What stands out on this target is a lysine, a long positive side chain on a helical face that is otherwise largely nonpolar. A binder here has to answer that charge while also covering the greasy surface around it. The target is a tetratricopeptide repeat protein from an unclassified Myxococcus, and the stretch used may be one domain of it. Nobody has made or tested any of these binders: the structures are computed, and every effect on binding is a prediction.

Target sequence: MRLEREGQVDRAIDVLTRAIAQAPEAAVLYSKLALILVHQRKDYRRAVELLERAVALEPNHPVFQQNLLKVTGLAAASPGPRKEEKRGLFARLTGRRS
Starting binder, 81 residues: DEEEREEAYEIRDVIILELFLENPDSPEMQKIALRLLDIADLIREEFGESGSIEEYEEKILEEAAKLNPELAELLRERLKE

Predicted starting complex, target first:
Amino acid sequence: MRLEREGQVDRAIDVLTRAIAQAPEAAVLYSKLALILVHQRKDYRRAVELLERAVALEPNHPVFQQNLLKVTGLAAASPGPRKEEKRGLFARLTGRRS
Amino acid sequence: DEEEREEAYEIRDVIILELFLENPDSPEMQKIALRLLDIADLIREEFGESGSIEEYEEKILEEAAKLNPELAELLRERLKE
Repeated sequence: MRLEREGQVDRAIDVLTRAIAQAPEAAVLYSKLALILVHQRKDYRRAVELLERAVALEPNHPVFQQNLLKVTGLAAASPGPRKEEKRGLFARLTGRRS
Repeated sequence: DEEEREEAYEIRDVIILELFLENPDSPEMQKIALRLLDIADLIREEFGESGSIEEYEEKILEEAAKLNPELAELLRERLKE
């Protein structure tokens, strides 16, 4: 059930999450994870958060900026949950929650 | 078709990242893998929607070989799967 429905996508997210834990300053990792969330899960709001991180790390990178603008527009057009959890992003990036 | 292309690009990125994760004690290999991910973005932007996935893979392998021939061979092996 879970493997069939989310096999390669779950693995991709897991791989990127692990890579970010090992290289938290590598902006490209946040951009790659964001694009997977957009394309495979339509989770635009989380993707915006990740792209904002990529832009903060490399503000002059034109690909990250273009992706941030594109996905921000998609998030605004999606009336789903857009509630920012103050601790969610920060806690996941700076600490472990087990 | 467009979703399939995006998925194909994402799968290739994941393969590169798996090599990154498999070499936690090699900062040089990790640096090269991250560099290759950046290069992959540039290749993907150059191709737009007109290039084939096979051409994309050939370009990735070409750039990987310039950075580290051993990485390129590992990547080539993984892409055959």

The lysine is the target's Lys32. In the starting model, the binder's Asp13 and Asp41 both form salt bridges with it. Around them, the binder's Leu17, Phe20, Leu21, Leu34 and Leu37 cover nonpolar stretches of the target such as Val15, Leu16, Val28 and Leu29. The binder's Glu10 hydrogen-bonds to the target's His39 and Gln40. Each variant below is compared with the working design at that point.

The first variant combines valine 14 to threonine with isoleucine 60 to leucine. Val14, on the binder's first helix, rests on the target's Ala12; Ile60 has no steady contact. Looking at this pair, the predicted binding verdict is favorable, so both changes join the working design. Thr14 now sits against the target's Arg11, where a small polar side chain is plausibly more at home than valine. Leu60 still touches nothing, and the two effects aren't separated.

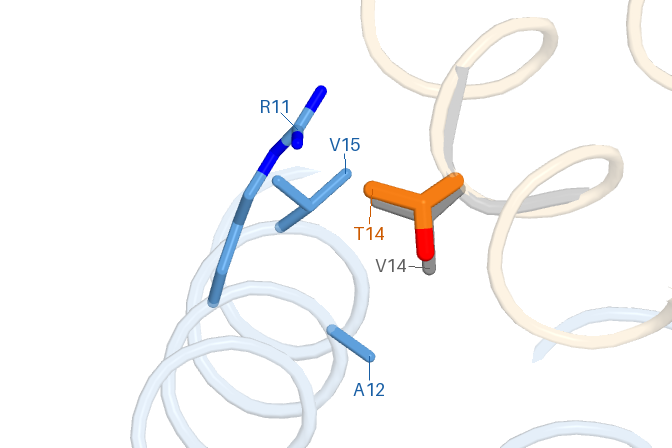
Valine 14 to threonine, near the target's Arg11, Ala12 and Val15; old side chain gray, new one orange, target residues blue. These views use one predicted model apiece and draw its polar contacts as dashes; only those that persist from model to model count as bonds in the text.

Next come glutamate 6 to arginine and aspartate 38 to tyrosine. Glu6 packs against and hydrogen-bonds to the target's His39. Asp38 touches the target's Val28 and hydrogen-bonds to His61, but sits near Glu58, a like charge. For this pair, the model expects binding to hold, and the working design stays as it was. Arg6 still packs on His39, and Tyr38 packs on His61. Perhaps the aromatic contact and the relief from Glu58 offset the lost hydrogen bonds.

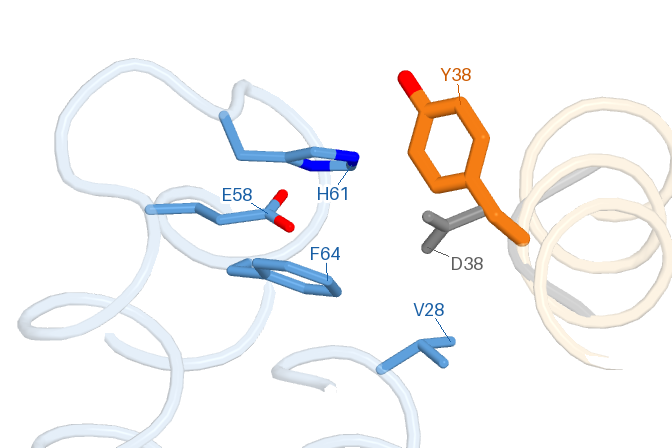
Aspartate 38 to tyrosine, with the target's Val28, Glu58, His61 and Phe64.

Now arginine 12 to valine and leucine 17 to alanine. Arg12 has no steady contact, while Leu17 packs on the target's Val15 and Leu16. This form of the binder is predicted to grip the target more tightly, and both changes are kept. That is surprising on contacts alone, because Ala17 only grazes those two residues. Elsewhere, Thr14 picks up the target's Ala12 and Leu37's backbone gains a hydrogen bond to Lys32, while Gln30 loses its hydrogen bond to Gln22. A smaller residue 17 may let its neighbors settle better.

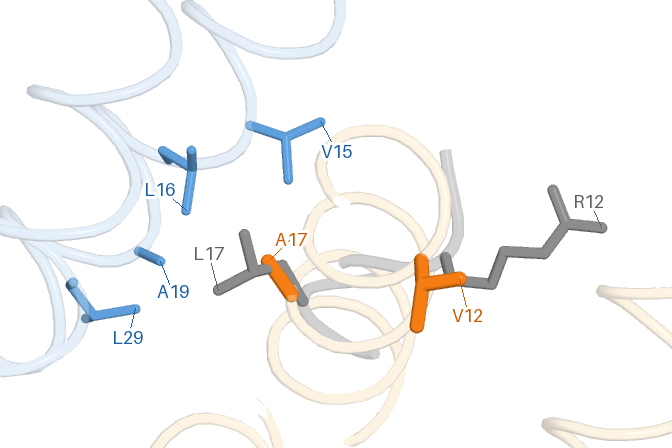
Leucine 17 to alanine and arginine 12 to valine, with the target's Val15, Leu16, Ala19 and Leu29.

A double change is made to the binder: glutamate 10 to asparagine and glutamine 30 to phenylalanine. Glu10 packs on the target's Ile36 and His39 and hydrogen-bonds to His39 and Gln40; Gln30 only brushes Gln22. The predicted outcome for binding is a large decline, and the working design is unchanged. Asn10 keeps Ile36 but loses both hydrogen bonds, while Phe30 gains contact with the target's Ala23. Asparagine is shorter and uncharged, which may be why it can't replace glutamate, though Phe30 could share the blame.

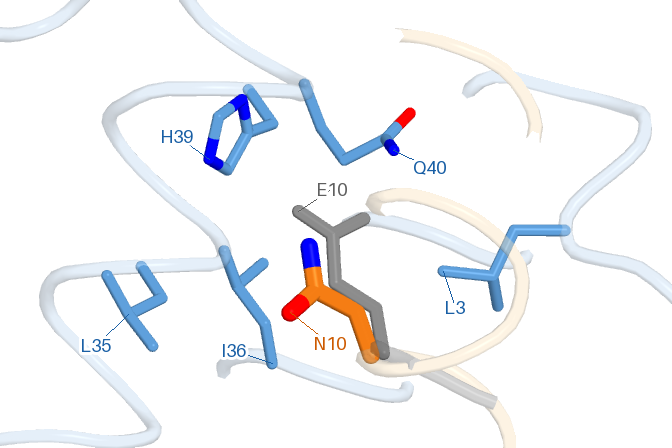
Glutamate 10 to asparagine, with the target's Leu3, Leu35, Ile36, His39 and Gln40.

The next variant pairs aspartate 1 to serine with glutamate 45 to isoleucine. Asp1 is in a loop, away from the target. Glu45, on the second helix, packs on the target's Val63 and hydrogen-bonds to Gln66. The variant's affinity probably rises above the working design, so both changes carry forward. Ile45 makes only light contact with Val63 and drops the hydrogen bond. A nonpolar side chain suits a valine neighbor, but the contacts don't really explain the gain.

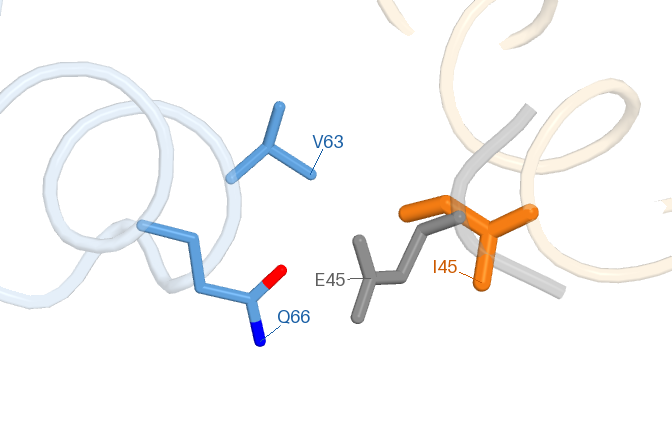
Glutamate 45 to isoleucine, with the target's Val63 and Gln66.

Here leucine 21 becomes tyrosine and leucine 34 becomes phenylalanine. Leu21 packs on the target's Val15, Arg18, Ala19 and Gln22; Leu34 covers Ala26 and Leu29. Looking at these two together, the predicted verdict is strongly unfavorable, and neither is kept. Tyr21 retains only Val15 and Arg18. Phe34 adds Ala23 to its old contacts, but the binder's Phe20 loses that same residue and Thr14 loses Val15. The likely problem is bulk: two larger aromatic side chains seem to disturb a surface that the leucines fit.

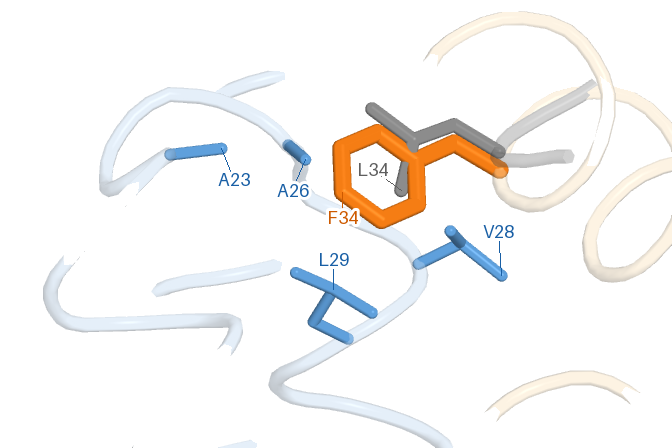
Leucine 34 to phenylalanine, with the target's Ala23, Ala26, Val28 and Leu29.

Alanine 17 to isoleucine is tried with leucine 37 to glutamine. Ala17 barely reaches the target's Val15 and Leu16. Leu37 packs on Val28 and Lys32, and its backbone hydrogen-bonds to Lys32. For this combination, the model expects binding to fall a long way, so the working design stands. Ile17 actually gains contact, with Val15, Leu16 and Leu29. Gln37 still packs on both its partners but loses the backbone hydrogen bond, and Glu10 loses its hydrogen bond to His39. A polar amide against a valine is a plausible cost, though more contact at 17 clearly doesn't rescue the pair.

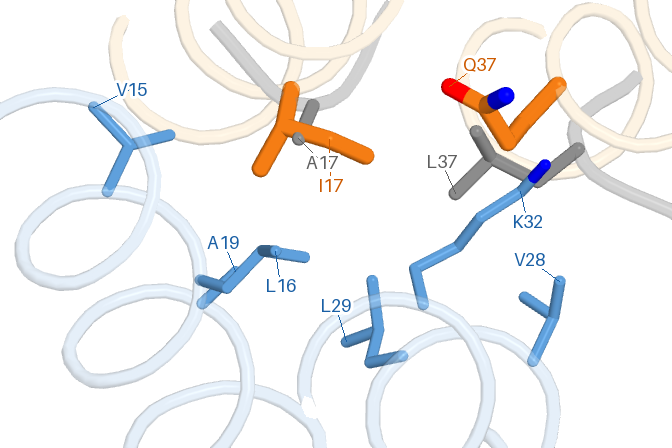
Leucine 37 to glutamine and alanine 17 to isoleucine, with the target's Val15, Leu16, Ala19, Val28, Leu29 and Lys32.

Glutamate 10 to glycine comes with leucine 37 to isoleucine. Glu10 offers the target's Ile36 a packing surface and hydrogen-bonds to His39 and Gln40; Leu37 has the role just described. This form of the binder is predicted to grip the target far less tightly, and it is dropped. Gly10 hardly meets Ile36, since glycine has no side chain to reach with. Ile37 keeps its packing but not the backbone hydrogen bond. Glu6 gains a hydrogen bond to His39, evidently not enough to compensate.

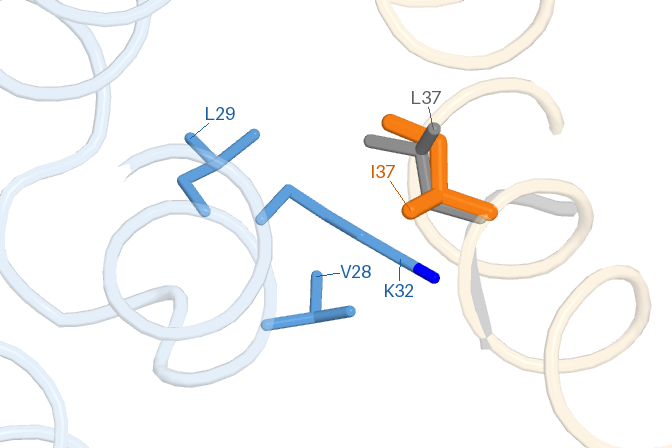
Leucine 37 to isoleucine, with the target's Val28, Leu29 and Lys32.

Another double change is made: glutamate 18 to threonine and leucine 34 to glutamate. Glu18 forms a salt bridge with the target's Arg11 and packs on Val15; Leu34 packs on Ala26 and Leu29. The predicted outcome for binding is no change, and the working design is retained. Thr18 loses the salt bridge, and Glu34 keeps Ala26 but sits near the like-charged Glu58. Meanwhile Ala17 gains Leu16 and Phe20 swaps Gln22 for Leu29, which may balance the losses.

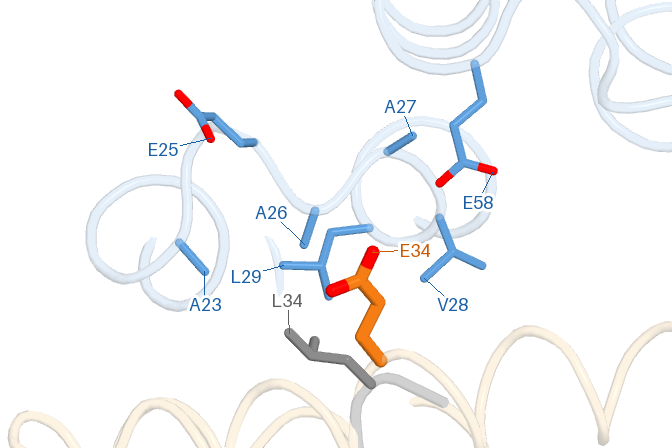
Leucine 34 to glutamate, with the target's Ala23, Glu25, Ala26, Ala27, Val28, Leu29 and Glu58.

Glutamate 6 to glycine is paired with alanine 17 to glutamate. Glu6 packs on the target's His39, and Ala17 lightly touches Val15 and Leu16. The variant's affinity probably sinks below the working design, which stays put. Gly6 loses its contact, and Glu17 packs on Leu16, a poor match for a charged group. Glu7, Glu10 and Ile11 gain packing on the target's Arg5, Gln40 and Gln8, but Glu10 loses its hydrogen bond to His39 and Thr14 loses Ala12.

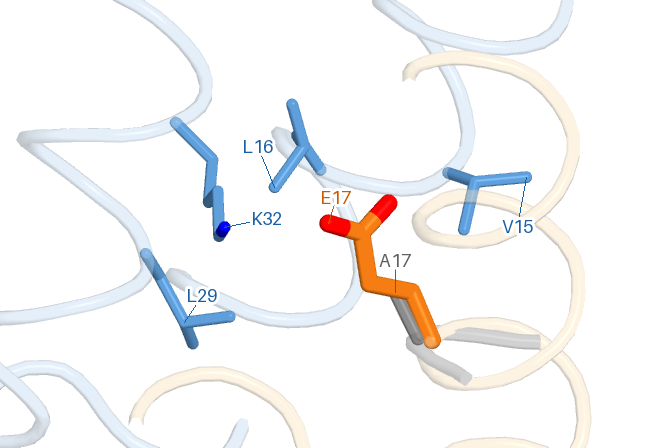
Alanine 17 to glutamate, with the target's Val15, Leu16, Leu29 and Lys32.

Glycine returns at position 10, this time alongside phenylalanine 20 to glutamine. Glu10 has the same contacts as before, and Phe20 packs on the target's Ala19, Gln22 and Ala23. Looking at glutamate 10 to glycine with phenylalanine 20 to glutamine, the predicted verdict is unfavorable, and the working design is kept. Gly10 again barely touches Ile36. Gln20 hydrogen-bonds to the backbone of Ala19 but packs on that residue alone, so polar contact probably doesn't repay the lost aromatic surface.

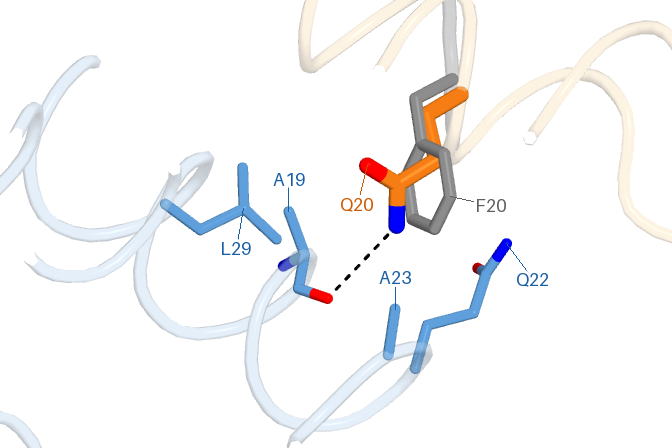
Phenylalanine 20 to glutamine, with the target's Ala19, Gln22, Ala23 and Leu29.

Phenylalanine 20 to isoleucine is combined with leucine 37 to tryptophan. Phe20 covers the target's Ala19, Gln22 and Ala23, while Leu37 packs on Val28 and Lys32 with its backbone hydrogen bond. For these two, the model expects binding to fall steeply, and neither is adopted. It can't place this binder on the target with any certainty, so there are no new contacts to interpret. Changing the size of two packed side chains at once may be too much, but that is only a guess.

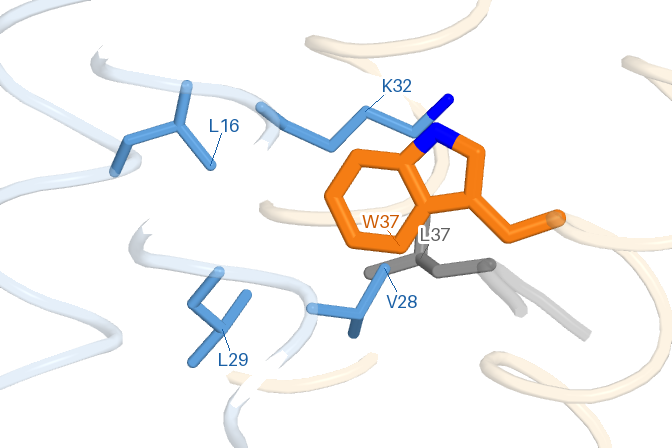
Leucine 37 to tryptophan, with the target's Leu16, Val28, Leu29 and Lys32.

Phenylalanine 47 to leucine and glutamate 81 to glutamine both lie off the interface, with no steady target contact. This form of the binder is predicted to grip the target more tightly, and both changes enter the working design. The new residues don't touch the target either. Glu7 does gain packing on the target's Arg5, but nothing shows how these changes would cause that, so the gain is unexplained.

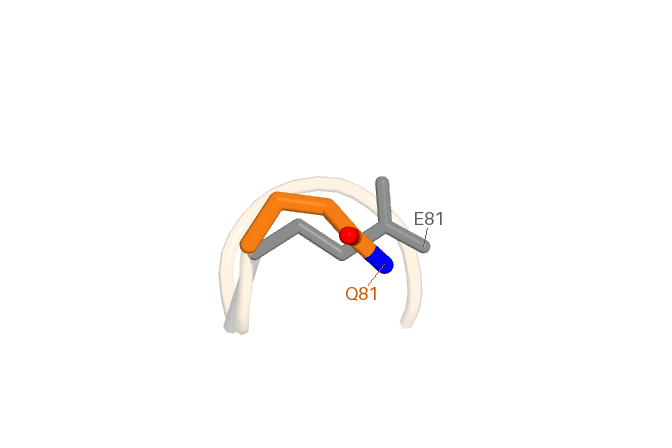
Glutamate 81 to glutamine, with no target residue close enough to be drawn.

Leucine 36 to alanine is made with aspartate 38 to tyrosine. Leu36 has no steady contact; Asp38 packs on the target's Val28, hydrogen-bonds to His61 and lies near Glu58. The predicted outcome for binding is a decline, so the working design remains. Tyr38 looks well connected, packing on Val28, Glu58, His61 and Phe64 and hydrogen-bonding to Glu58. But the hydrogen bond to His61 is gone, as is Glu10's to His39. Those losses may matter, and the alanine may contribute too.

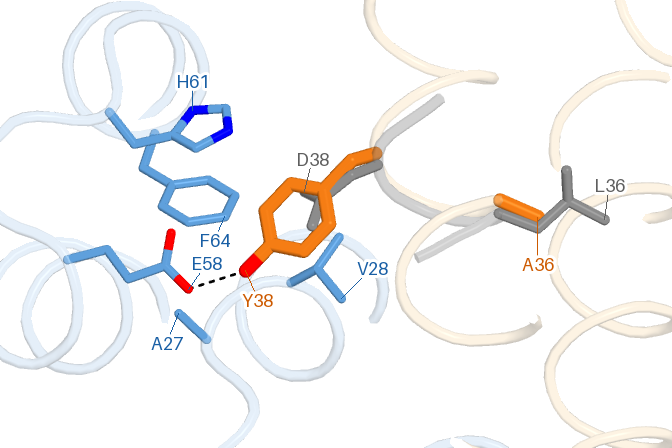
Aspartate 38 to tyrosine and leucine 36 to alanine, with the target's Ala27, Val28, Glu58, His61 and Phe64.

The same tyrosine is now joined by alanine 40 to serine. Asp38 has the contacts just given, and Ala40 grazes the target's Lys32. The variant's affinity probably sinks below the working design, and it is set aside. Tyr38 hydrogen-bonds to and packs on His61 but gives up Val28, Ser40 touches no more than alanine did, and Glu10 again loses its hydrogen bond to His39. Less nonpolar contact at Val28 is a possible reason.

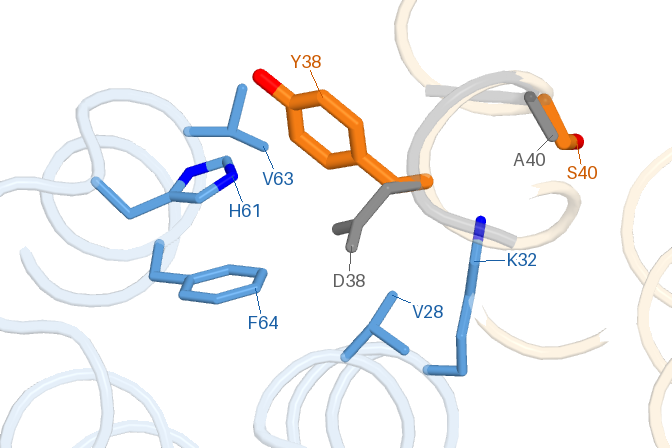
Aspartate 38 to tyrosine and alanine 40 to serine, with the target's Val28, Lys32, His61, Val63 and Phe64.

Glutamate 6 to arginine is tested with glutamate 46 to arginine. Glu6 packs on the target's His39; Glu46 faces no steady partner. Looking at this pair, the predicted verdict is neutral, and the working design doesn't move. Arg6 still packs on His39 and Arg46 touches nothing, so the unchanged contacts fit the result.

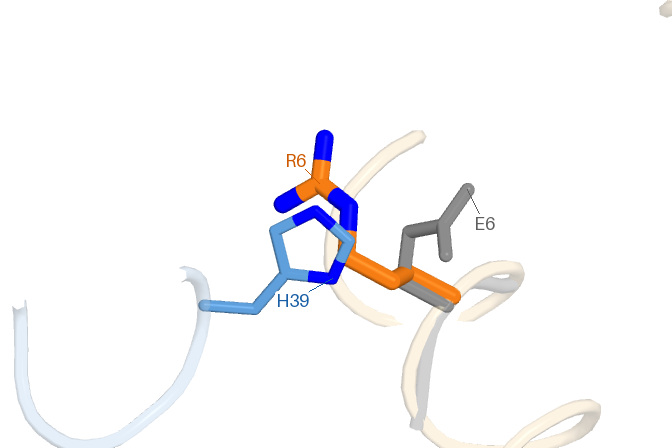
Glutamate 6 to arginine, with the target's His39.

Aspartate 38 to tyrosine also appears with arginine 44 to alanine. Asp38 packs on the target's Val28 and hydrogen-bonds to His61, and Arg44 sits near the like-charged Lys32. For this pair, the model expects binding to fall, and the working design is kept. Tyr38 holds both Val28 and His61, Ile45 gains Val63, and Ala44 removes the like charge. The contacts look no worse, so they don't explain the decline.

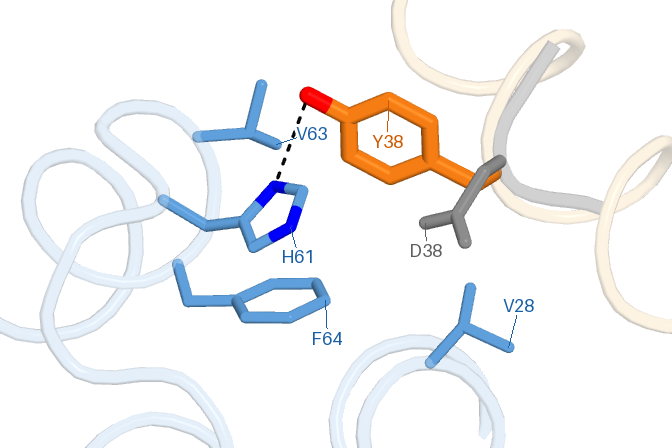
Aspartate 38 to tyrosine, with the target's Val28, His61, Val63 and Phe64.

That leaves the design with serine 1, valine 12, threonine 14, alanine 17, isoleucine 45, leucine 47, leucine 60 and glutamine 81 as the overall best. It is predicted to bind far better than the starting binder, in a pose the model holds with confidence.

Final binder: SEEEREEAYEIVDTIIAELFLENPDSPEMQKIALRLLDIADLIRIELGESGSIEEYEEKLLEEAAKLNPELAELLRERLKQ

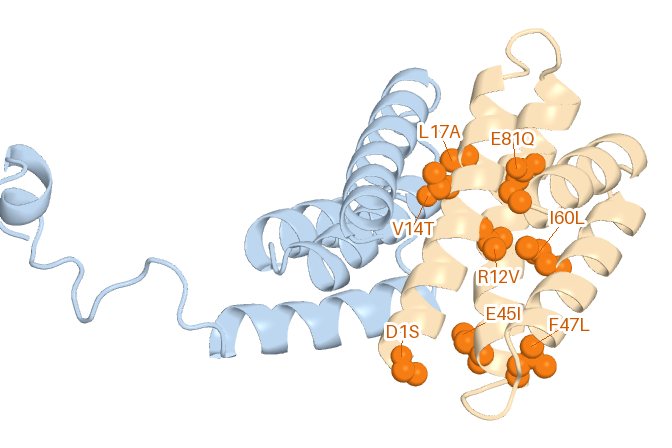
The whole final complex, target pale blue and binder pale orange, with the side chains that differ from the start as orange spheres.

What does this target want from a binder? The predictions favor a glutamate at 10, reaching His39 and Gln40; every variant with asparagine or glycine there is predicted to be worse, though always with a second change. They favor leucine at 37 against Val28 and Lys32, since glutamine, isoleucine and tryptophan all come out far worse, again in pairs. Phenylalanine at 20 looks preferable to glutamine or isoleucine over Ala19, Gln22 and Ala23, with the same caveat.

Position 17 seems to favor something small: alanine arrives with a gain, while isoleucine and glutamate come with losses. Threonine suits 14, beside Ala12 and Val15. Leucine at 21 and 34 works, and swapping both for larger aromatics is best avoided; glutamate at 34 appears tolerated, at least beside threonine 18. Keep aspartate at 38, because tyrosine never helps and usually accompanies a decline. Position 6 is forgiving of arginine, less clearly of glycine. Asp13 and Asp41 were never varied, but their salt bridges with Lys32 persist from start to finish, and opposite charge there is sound chemistry. Finally, some predicted gains come from residues that never touch the target, so a contact list alone won't find every useful change.